Nanobody designs against a bacterial DUF1905 domain-containing protein

Target, a DUF1905 domain-containing protein: MNNKTYEFIAEIKKVPDIDGAYIEFPYDIKQEFGKGRVKVSATFNGESYNGSLVNMGLKNEDGSICYIIGIRKDIRQKINKQVGEKIKVTIKERE

Starting nanobody, numbered sequentially along the chain: QVQLVESGGGLVQPGGSLRLSCAASGFTFSDYNMNWYRQVPGQGLEWVTSILVEGIIPYADSVKGRFTVSRDNPKSTVSLQMNSLKPEDTGVYYCMAENDNRPEDEHWGQGTQVTVSS

Computed backbone of the complex, before any changes:
């Protein structure tokens, strides 16, 4: 298990066709964690959130996989942020 | 009592289709990520696909474009439509429910056999 904590700023983006949202993880999770799906403990503007880094079929400009984590509506409401706004994200691998 | 019951498995020829279903009870279905795994003979347990509480649907590379997962929260069911089946898809398919805020709260079904053979 990787003990590194990742900190970055990310924009909340809309999942197409549903009332869902995600943020992009700006690192390659296969390089960082050795796997293609990672359970994580995150914070969004300091609010705790448990989720997963996953491949949703998005690509970065260089053609590599753009990994993402979903952000539930109730958490977006707690931090008073909506799609299109930027938030401070921390991510650490969990079990 | 939490229960997950898979159905829809069977014998099918290569190139055929099957639709698996998983009926859930005993928990708030909409709060759980739903997952499909398979046990392939002579290999370990393999993750196939998930439908997360955020509405995000990741697929394993080996099934992308051939398999489609969906969920019906009012009916507490998740389905796996499997098209263009290959012999390497043969295995026991398991439905699994997990809650990201309850890490010990994993629930597994008993599995349904899928056999792809001439």
């Amino acid at each position: 298990m990787n003990n590194k904590t990742y900190e970055f700023i990310a924009e909340i983006k809309k999942v197409p066709d549903i009332d869902g949202a995600y943020i992009e993880f700006p690192y390659d999770i296969k390089q960082e964690f050795g796997k293609g799906r990672v359970k994580v403990s995150a914070t969004f503007n300091g609010e705790s959130y448990n989720g997963s880094l996953v491949n949703m079929g998005l690509k970065n400009e260089d053609g590599s996989i753009c990994y993402i984590i979903g952000i539930r509506k109730d958490i977006r409401q707690k931090i008073n942020k909506q799609v299109g706004e930027k938030i401070k994200v921390t991510i650490k691998e969990r079990e | 009592q939490v229960q997950l019951v898979e159905s829809g498995g069977g014998l099918v020829q290569p190139g055929g289709s099957l639709r698996l279903s998983c009926a859930a009870s005993g928990f708030t279905f909409s709060d759980y990520n739903m997952n499909w795994y398979r046990q392939v003979p002579g290999q370990g347990l393999e993750w196939v696909t998930s439908i997360l509480v955020e509405g995000i649907i990741p697929y394993a590379d080996s099934v992308k474009g051939r398999f489609t997962v969906s969920r019906d929260n009012p009916k507490s069911t998740v389905s796996l439509q499997m098209n263009s089946l290959k012999p390497e898809d043969t295995g026991v398919y398991y439905c699994m429910a997990e809650n990201d805020n309850r890490p010990e709260d994993e629930h597994w079904g008993q599995g349904t056999q899928v056999t792809v053979s001439s």

All structures are predicted, and every outcome comes from scoring those models rather than from measurement.

With the starting nanobody as the template, design 1 combines I56→L and P58→D in CDR2 with N101→D in CDR3. I56 rests against target M56 and I68, P58 against target V54, and N101 only grazes target N50 and R72. The design scores level with the template, which stays. L56 spreads onto target V54, I69 and G70, D58 still meets V54, and D101 hydrogen bonds to N50, but these contacts bring no net gain.

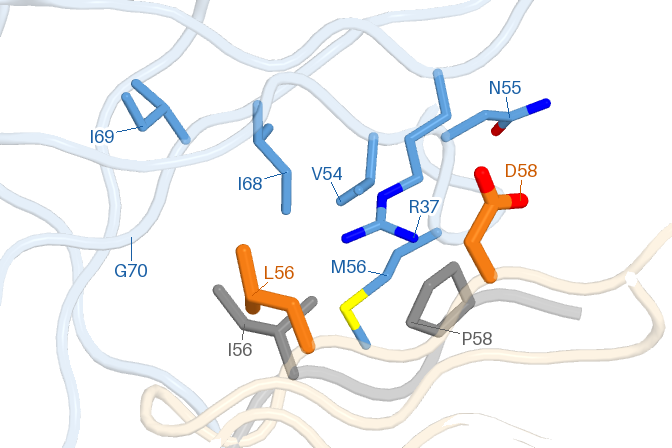
I56→L and P58→D near target V54, M56 and I68, with old side chains in gray, new ones in orange and target residues in blue. Only one of the repeated predictions is pictured each time, with dashes for its possible hydrogen bonds; some don't hold up in repeat predictions, and the text doesn't count them.

Design 2 makes V53→I and I57→P in CDR2 and E104→G in CDR3. Of the original residues, only V53 has a steady contact, against target R72. The result scores below the template, and the nanobody cannot be placed with confidence. Extra bulk at 53 or altered loop geometry from proline or glycine could be responsible.

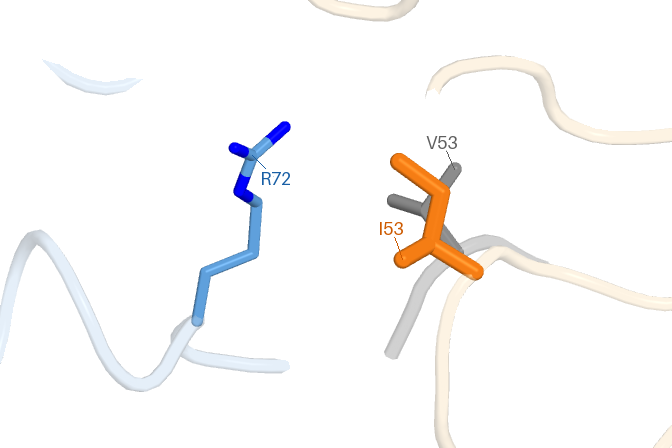
V53→I and target R72, with the design overlaid on the template's pose.

Design 3 has the single mutation G55→V, at a CDR2 glycine that brushes target I18. It scores below the template and gives no reliable binding mode. Glycine can adopt backbone angles that are unfavorable for valine, so the loop may need it here to turn.

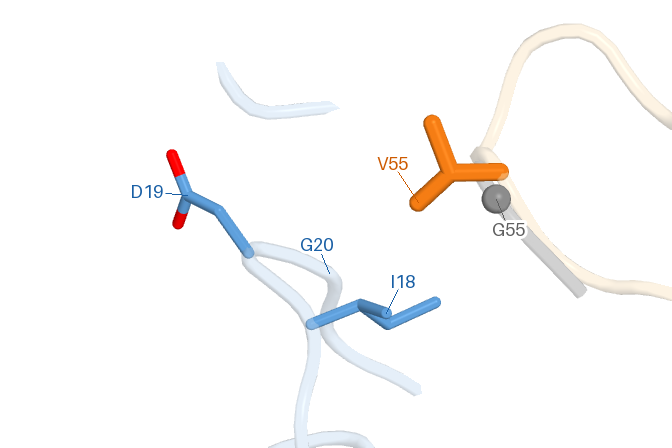
G55→V beside target I18, D19 and G20.

In design 4, I57→T replaces a CDR2 residue that has no lasting contact with the target. This one scores above the template and takes its place. T57 makes no steady contact either, so the interface offers no direct explanation. A smaller, more polar residue may simply suit the loop.

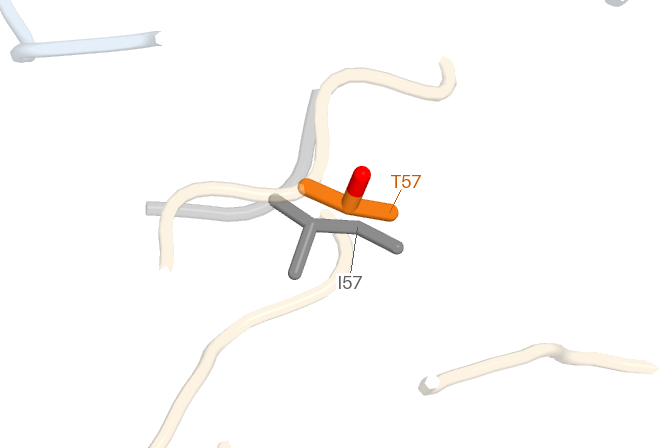
I57→T, with no target residue close enough to be drawn.

Design 5 brings together S30→D in CDR1, P58→I and, in CDR3, E98→D. In the template, S30 skims target R72, P58 skims target R37 and N55, and E98 forms a salt bridge with target K39. The design scores above the template, and all three mutations carry forward. I58 lies against target V54 and R37, while D30 remains marginal. The shorter D98 loses the salt bridge, and binder S50 loses a hydrogen bond to R37. Nonpolar packing by I58 plausibly outweighs those losses, though this design does not isolate it.

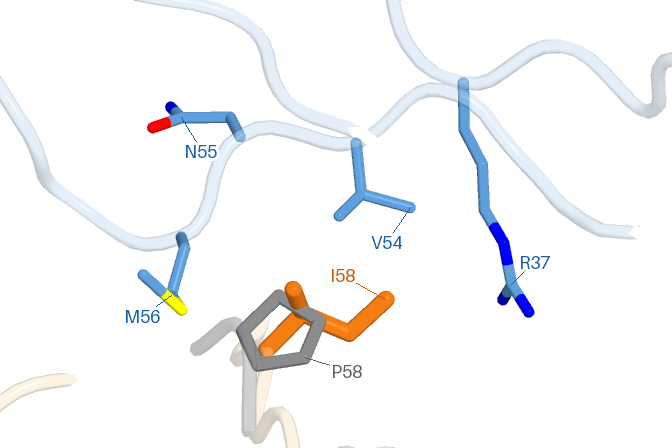
P58→I among target R37, V54, N55 and M56.

Design 6 carries I58→P, D98→E and N101→D. I58 covers target R37 and V54, D98 has no steady partner, and N101 now hydrogen bonds to target N50. It scores far below the template. E98 regains the K39 salt bridge, binder S50 regains R37, and D101 holds N50. However, P58 keeps only V54, and binder D31 loses a salt bridge with target R72. The recovered polar contacts apparently cannot make up for this.

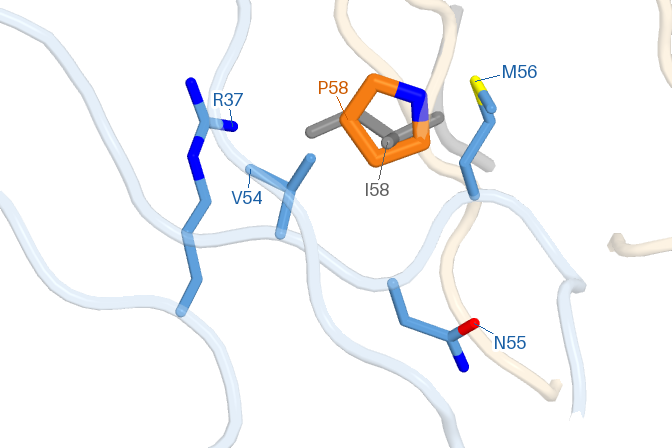
I58→P with target R37 and V54 nearby.

Design 7 applies D31→P, T57→W and D100→I, one in each CDR. D31 pairs with target R72, T57 lightly touches target M56, and D100 sits against target N50 and G51 while forming a salt bridge with R94. The score falls far below the template's, with no dependable placement of the nanobody. Removing acids that face arginines and adding a bulky ring in CDR2 could each contribute.

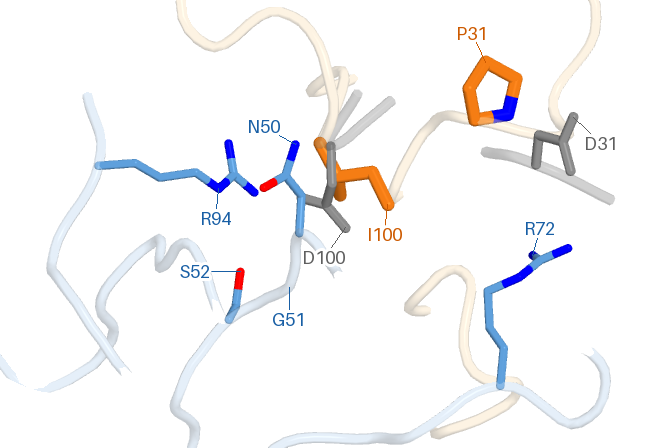
D100→I and D31→P near target N50, G51, R72 and R94.

Design 8 makes only I58→P, changing the side chain that lies on target R37 and V54. It scores far below the template. P58 touches target V54 and M56 but leaves R37, and binder D31 again loses R72, although D98 gains a salt bridge with K39. This mutation alone is enough to cause a drop like that of design 6. Isoleucine probably covers V54 and the nonpolar stem of R37 better than the compact proline ring does.

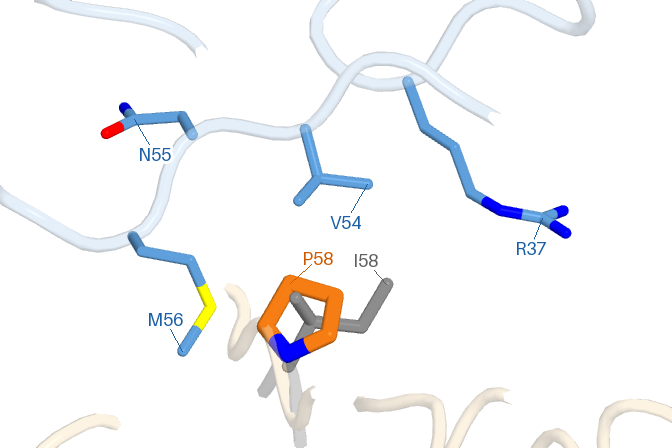
I58→P next to target R37, V54 and M56.

In design 9, N101→Q lengthens the side chain that hydrogen bonds to target N50. The design scores below the template. Q101 still forms a hydrogen bond, now to the backbone of N50. The extra methylene likely gives a poorer fit than the shorter reach shared by asparagine and aspartate.

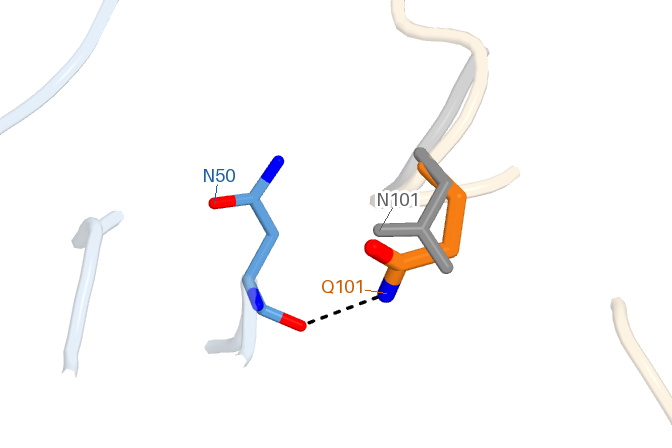
N101→Q beside target N50.

Design 10 combines D31→V, V53→E and I56→W. Both D31 and V53 meet target R72, by a salt bridge and by packing respectively, and I56 lies against target V15, M56 and I68. It scores far below the template, and the prediction settles on no convincing complex. Tryptophan may be too large for that hydrophobic patch, but the changes around R72 could matter as much.

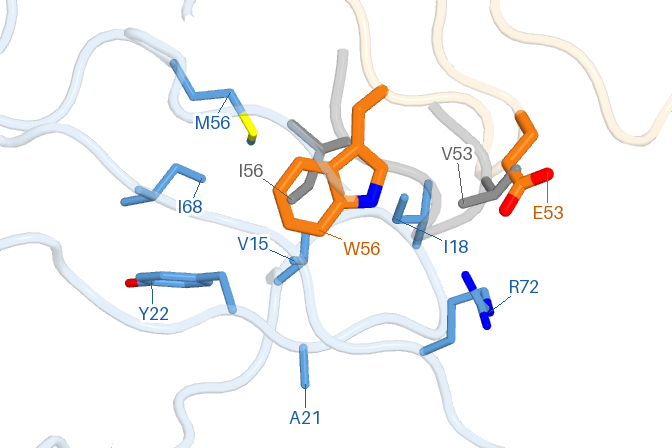
I56→W and V53→E near target V15, M56, I68 and R72.

Design 11 introduces N35→Y in CDR1 along with I56→M and D100→I. N35 grazes target R37, I56 occupies the hydrophobic patch, and D100 contacts target N50, G51 and R94. This combination scores far below the template. The nanobody docks differently: Y35 hydrogen bonds to target N55, I100 lies on target R37 with a backbone hydrogen bond, and binder M56 has no steady contact. The new contacts seem a poor substitute for the original arrangement.

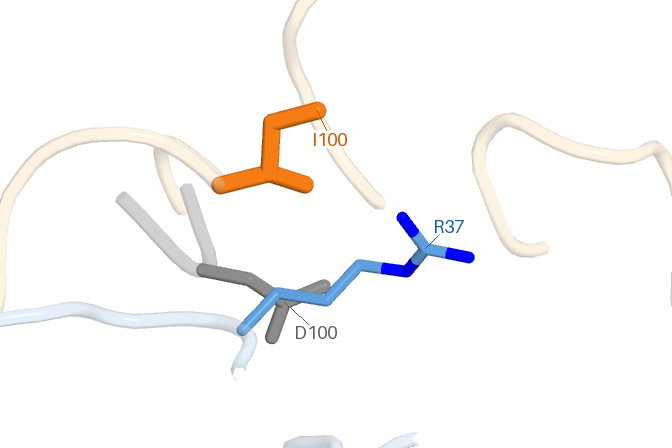
D100→I and target R37, with the template overlaid on this design's pose.

Design 12 stays within CDR3, with D98→E, N101→D and E106→K. Neither D98 nor E106 contacts the target consistently, while N101 hydrogen bonds to target N50. Scoring above the template, it becomes the new one. D101 keeps the bond, E98 just reaches target R37 and K39, and K106 comes close to the like charge of K39. These contacts do not explain the gain. The first two mutations also appeared in design 6, which supports I58→P as the problem there.

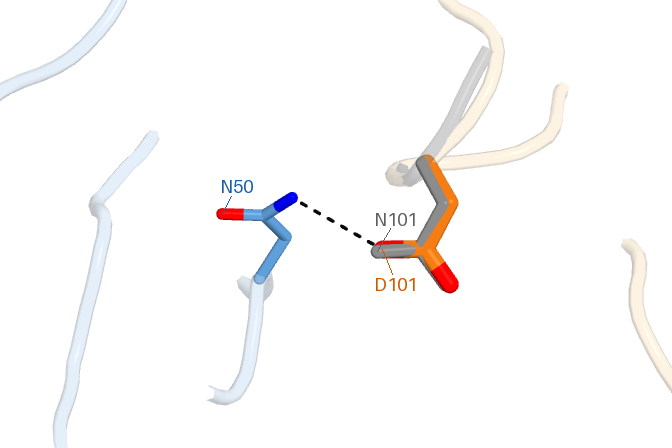
N101→D beside target N50.

Design 13 makes N35→S, V53→P and D101→K. N35 is at the edge of target R37, V53 leans on target R72, and D101 bonds to target N50. The design scores far below the template and has no trustworthy pose. Proline may distort CDR2, and lysine puts a long, positive side chain near a basic part of the target. Their separate effects are unknown.

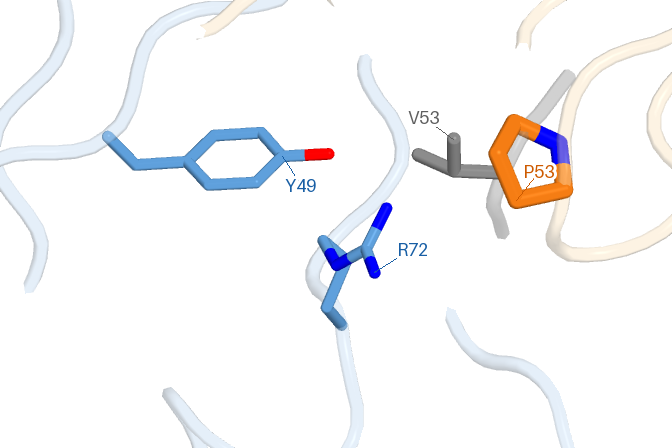
V53→P near target Y49 and R72.

Design 14 changes one CDR2 residue, S50→K. In the current template, the serine again hydrogen bonds to target R37. The score is far below the template's, and the nanobody's position is uncertain. Lysine would bring both bulk and positive charge up to the arginine, so crowding and repulsion are likely causes.

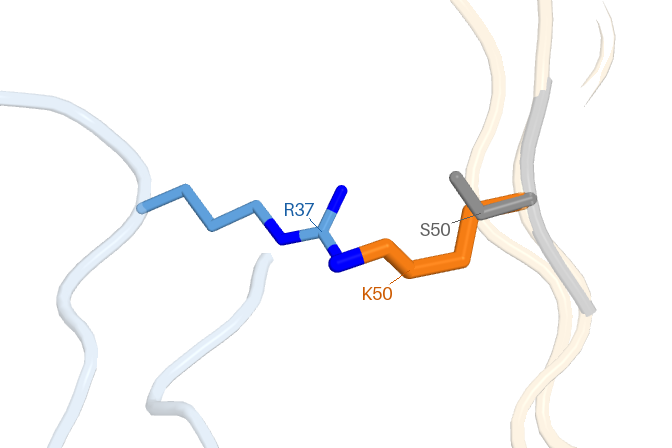
S50→K and target R37, with the design overlaid on the template's pose.

Design 15 combines D31→W, T57→G and D100→N. D31 forms a salt bridge with target R72, T57 grazes target M56, and D100 rests on target N50 while holding R94 through a salt bridge and a backbone hydrogen bond. It scores above the template and replaces it. N100 keeps the backbone bond to R94 and adds a hydrogen bond to the backbone of N50, which its amide can donate and aspartate cannot. W31 has no steady contact, and G57 remains peripheral.

Elsewhere on the binder, E98 pairs with target K39, P103 settles against that lysine, and K106 is no longer close to it. Binder E54 shifts its packing from target R72 to Y49. The gain may come from this broader adjustment, and it shows that the salt bridges at 31 and 100 are dispensable in this setting.

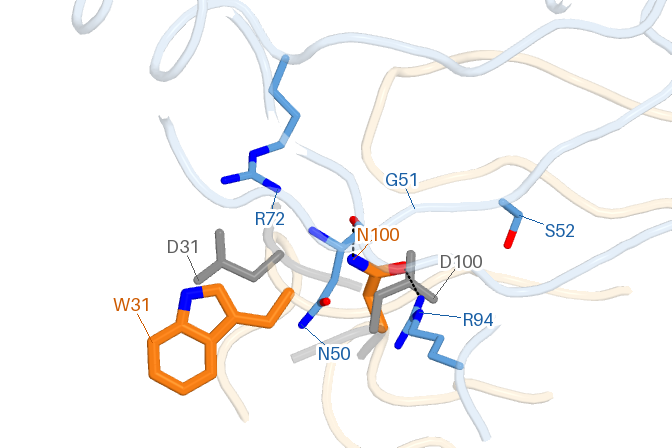
D100→N and D31→W near target N50, R72 and R94.

Design 16 makes G57→A, I58→D and N100→D. G57 brushes target M56, I58 lies on target R37 and V54, and N100 hydrogen bonds to target N50 and R94. It scores far below the template. A57 grazes target N55, while D58 and D100 form salt bridges with R37 and R94, respectively. Yet the hydrogen bonds of N100 are gone, binder E54 and P103 lose their packing on Y49 and K39, and K106 returns near K39. Charge pairing seems unable to replace the nonpolar surface and hydrogen bonding given up.

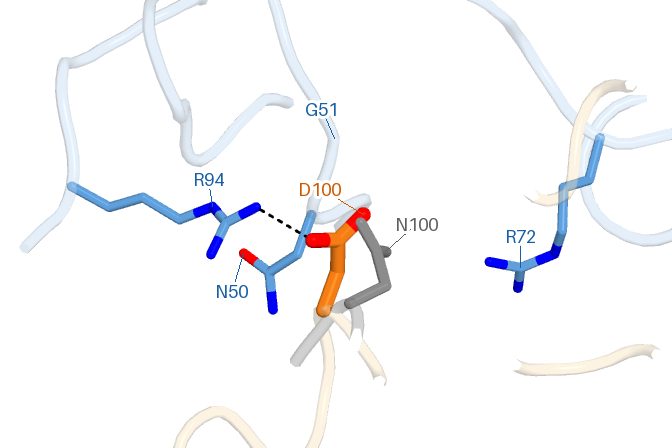
N100→D near target N50, G51, R72 and R94.

The best design overall is design 15, which scores far above the starting nanobody and has a confidently predicted interface. Relative to the start, it carries S30→D, D31→W, I57→G, P58→I, D100→N, N101→D and E106→K.

Final sequence: QVQLVESGGGLVQPGGSLRLSCAASGFTFDWYNMNWYRQVPGQGLEWVTSILVEGIGIYADSVKGRFTVSRDNPKSTVSLQMNSLKPEDTGVYYCMAENNDRPEDKHWGQGTQVTVSS

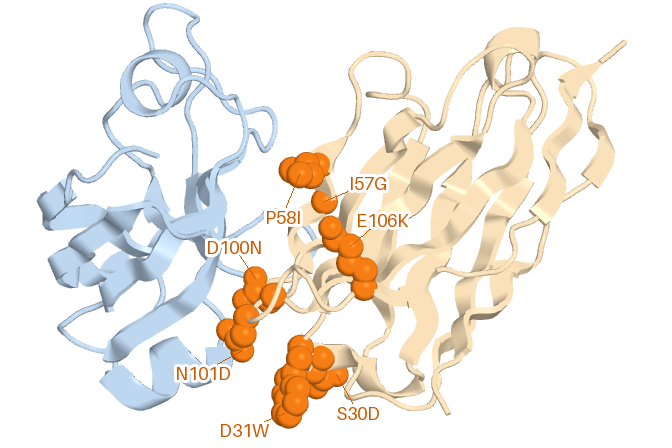
The final complex, with the target in pale blue, the binder in pale orange and side chains that differ from the start as orange spheres.

The predictions favor a binder that covers the target's nonpolar surface with medium-sized aliphatic side chains in CDR2. I58 on target V54 and R37 has the clearest support. Alongside it, L52 meets target V54, I56 meets V15 and M56, and V53 meets R72. Binder E54 hydrogen bonds to target Y49, and framework W47 lies against R37. The loop scores best with glycine at 55 and a small residue at 57.

In CDR3, the models favor short polar side chains at target N50 and R94, with asparagine at 100 and aspartate or asparagine at 101. Target K39 is served by a salt bridge from E98 and packing from P103.

The single mutations argue against lysine at 50, valine at 55, proline at 58 and glutamine at 101. Substitutions at 35 and 53, tryptophan at 56 or 57, and isoleucine at 100 also look unfavorable, though they appear only in combinations. Although the site is rich in arginine and lysine, extra salt bridges do not reliably improve predicted binding, especially when they cost nonpolar packing.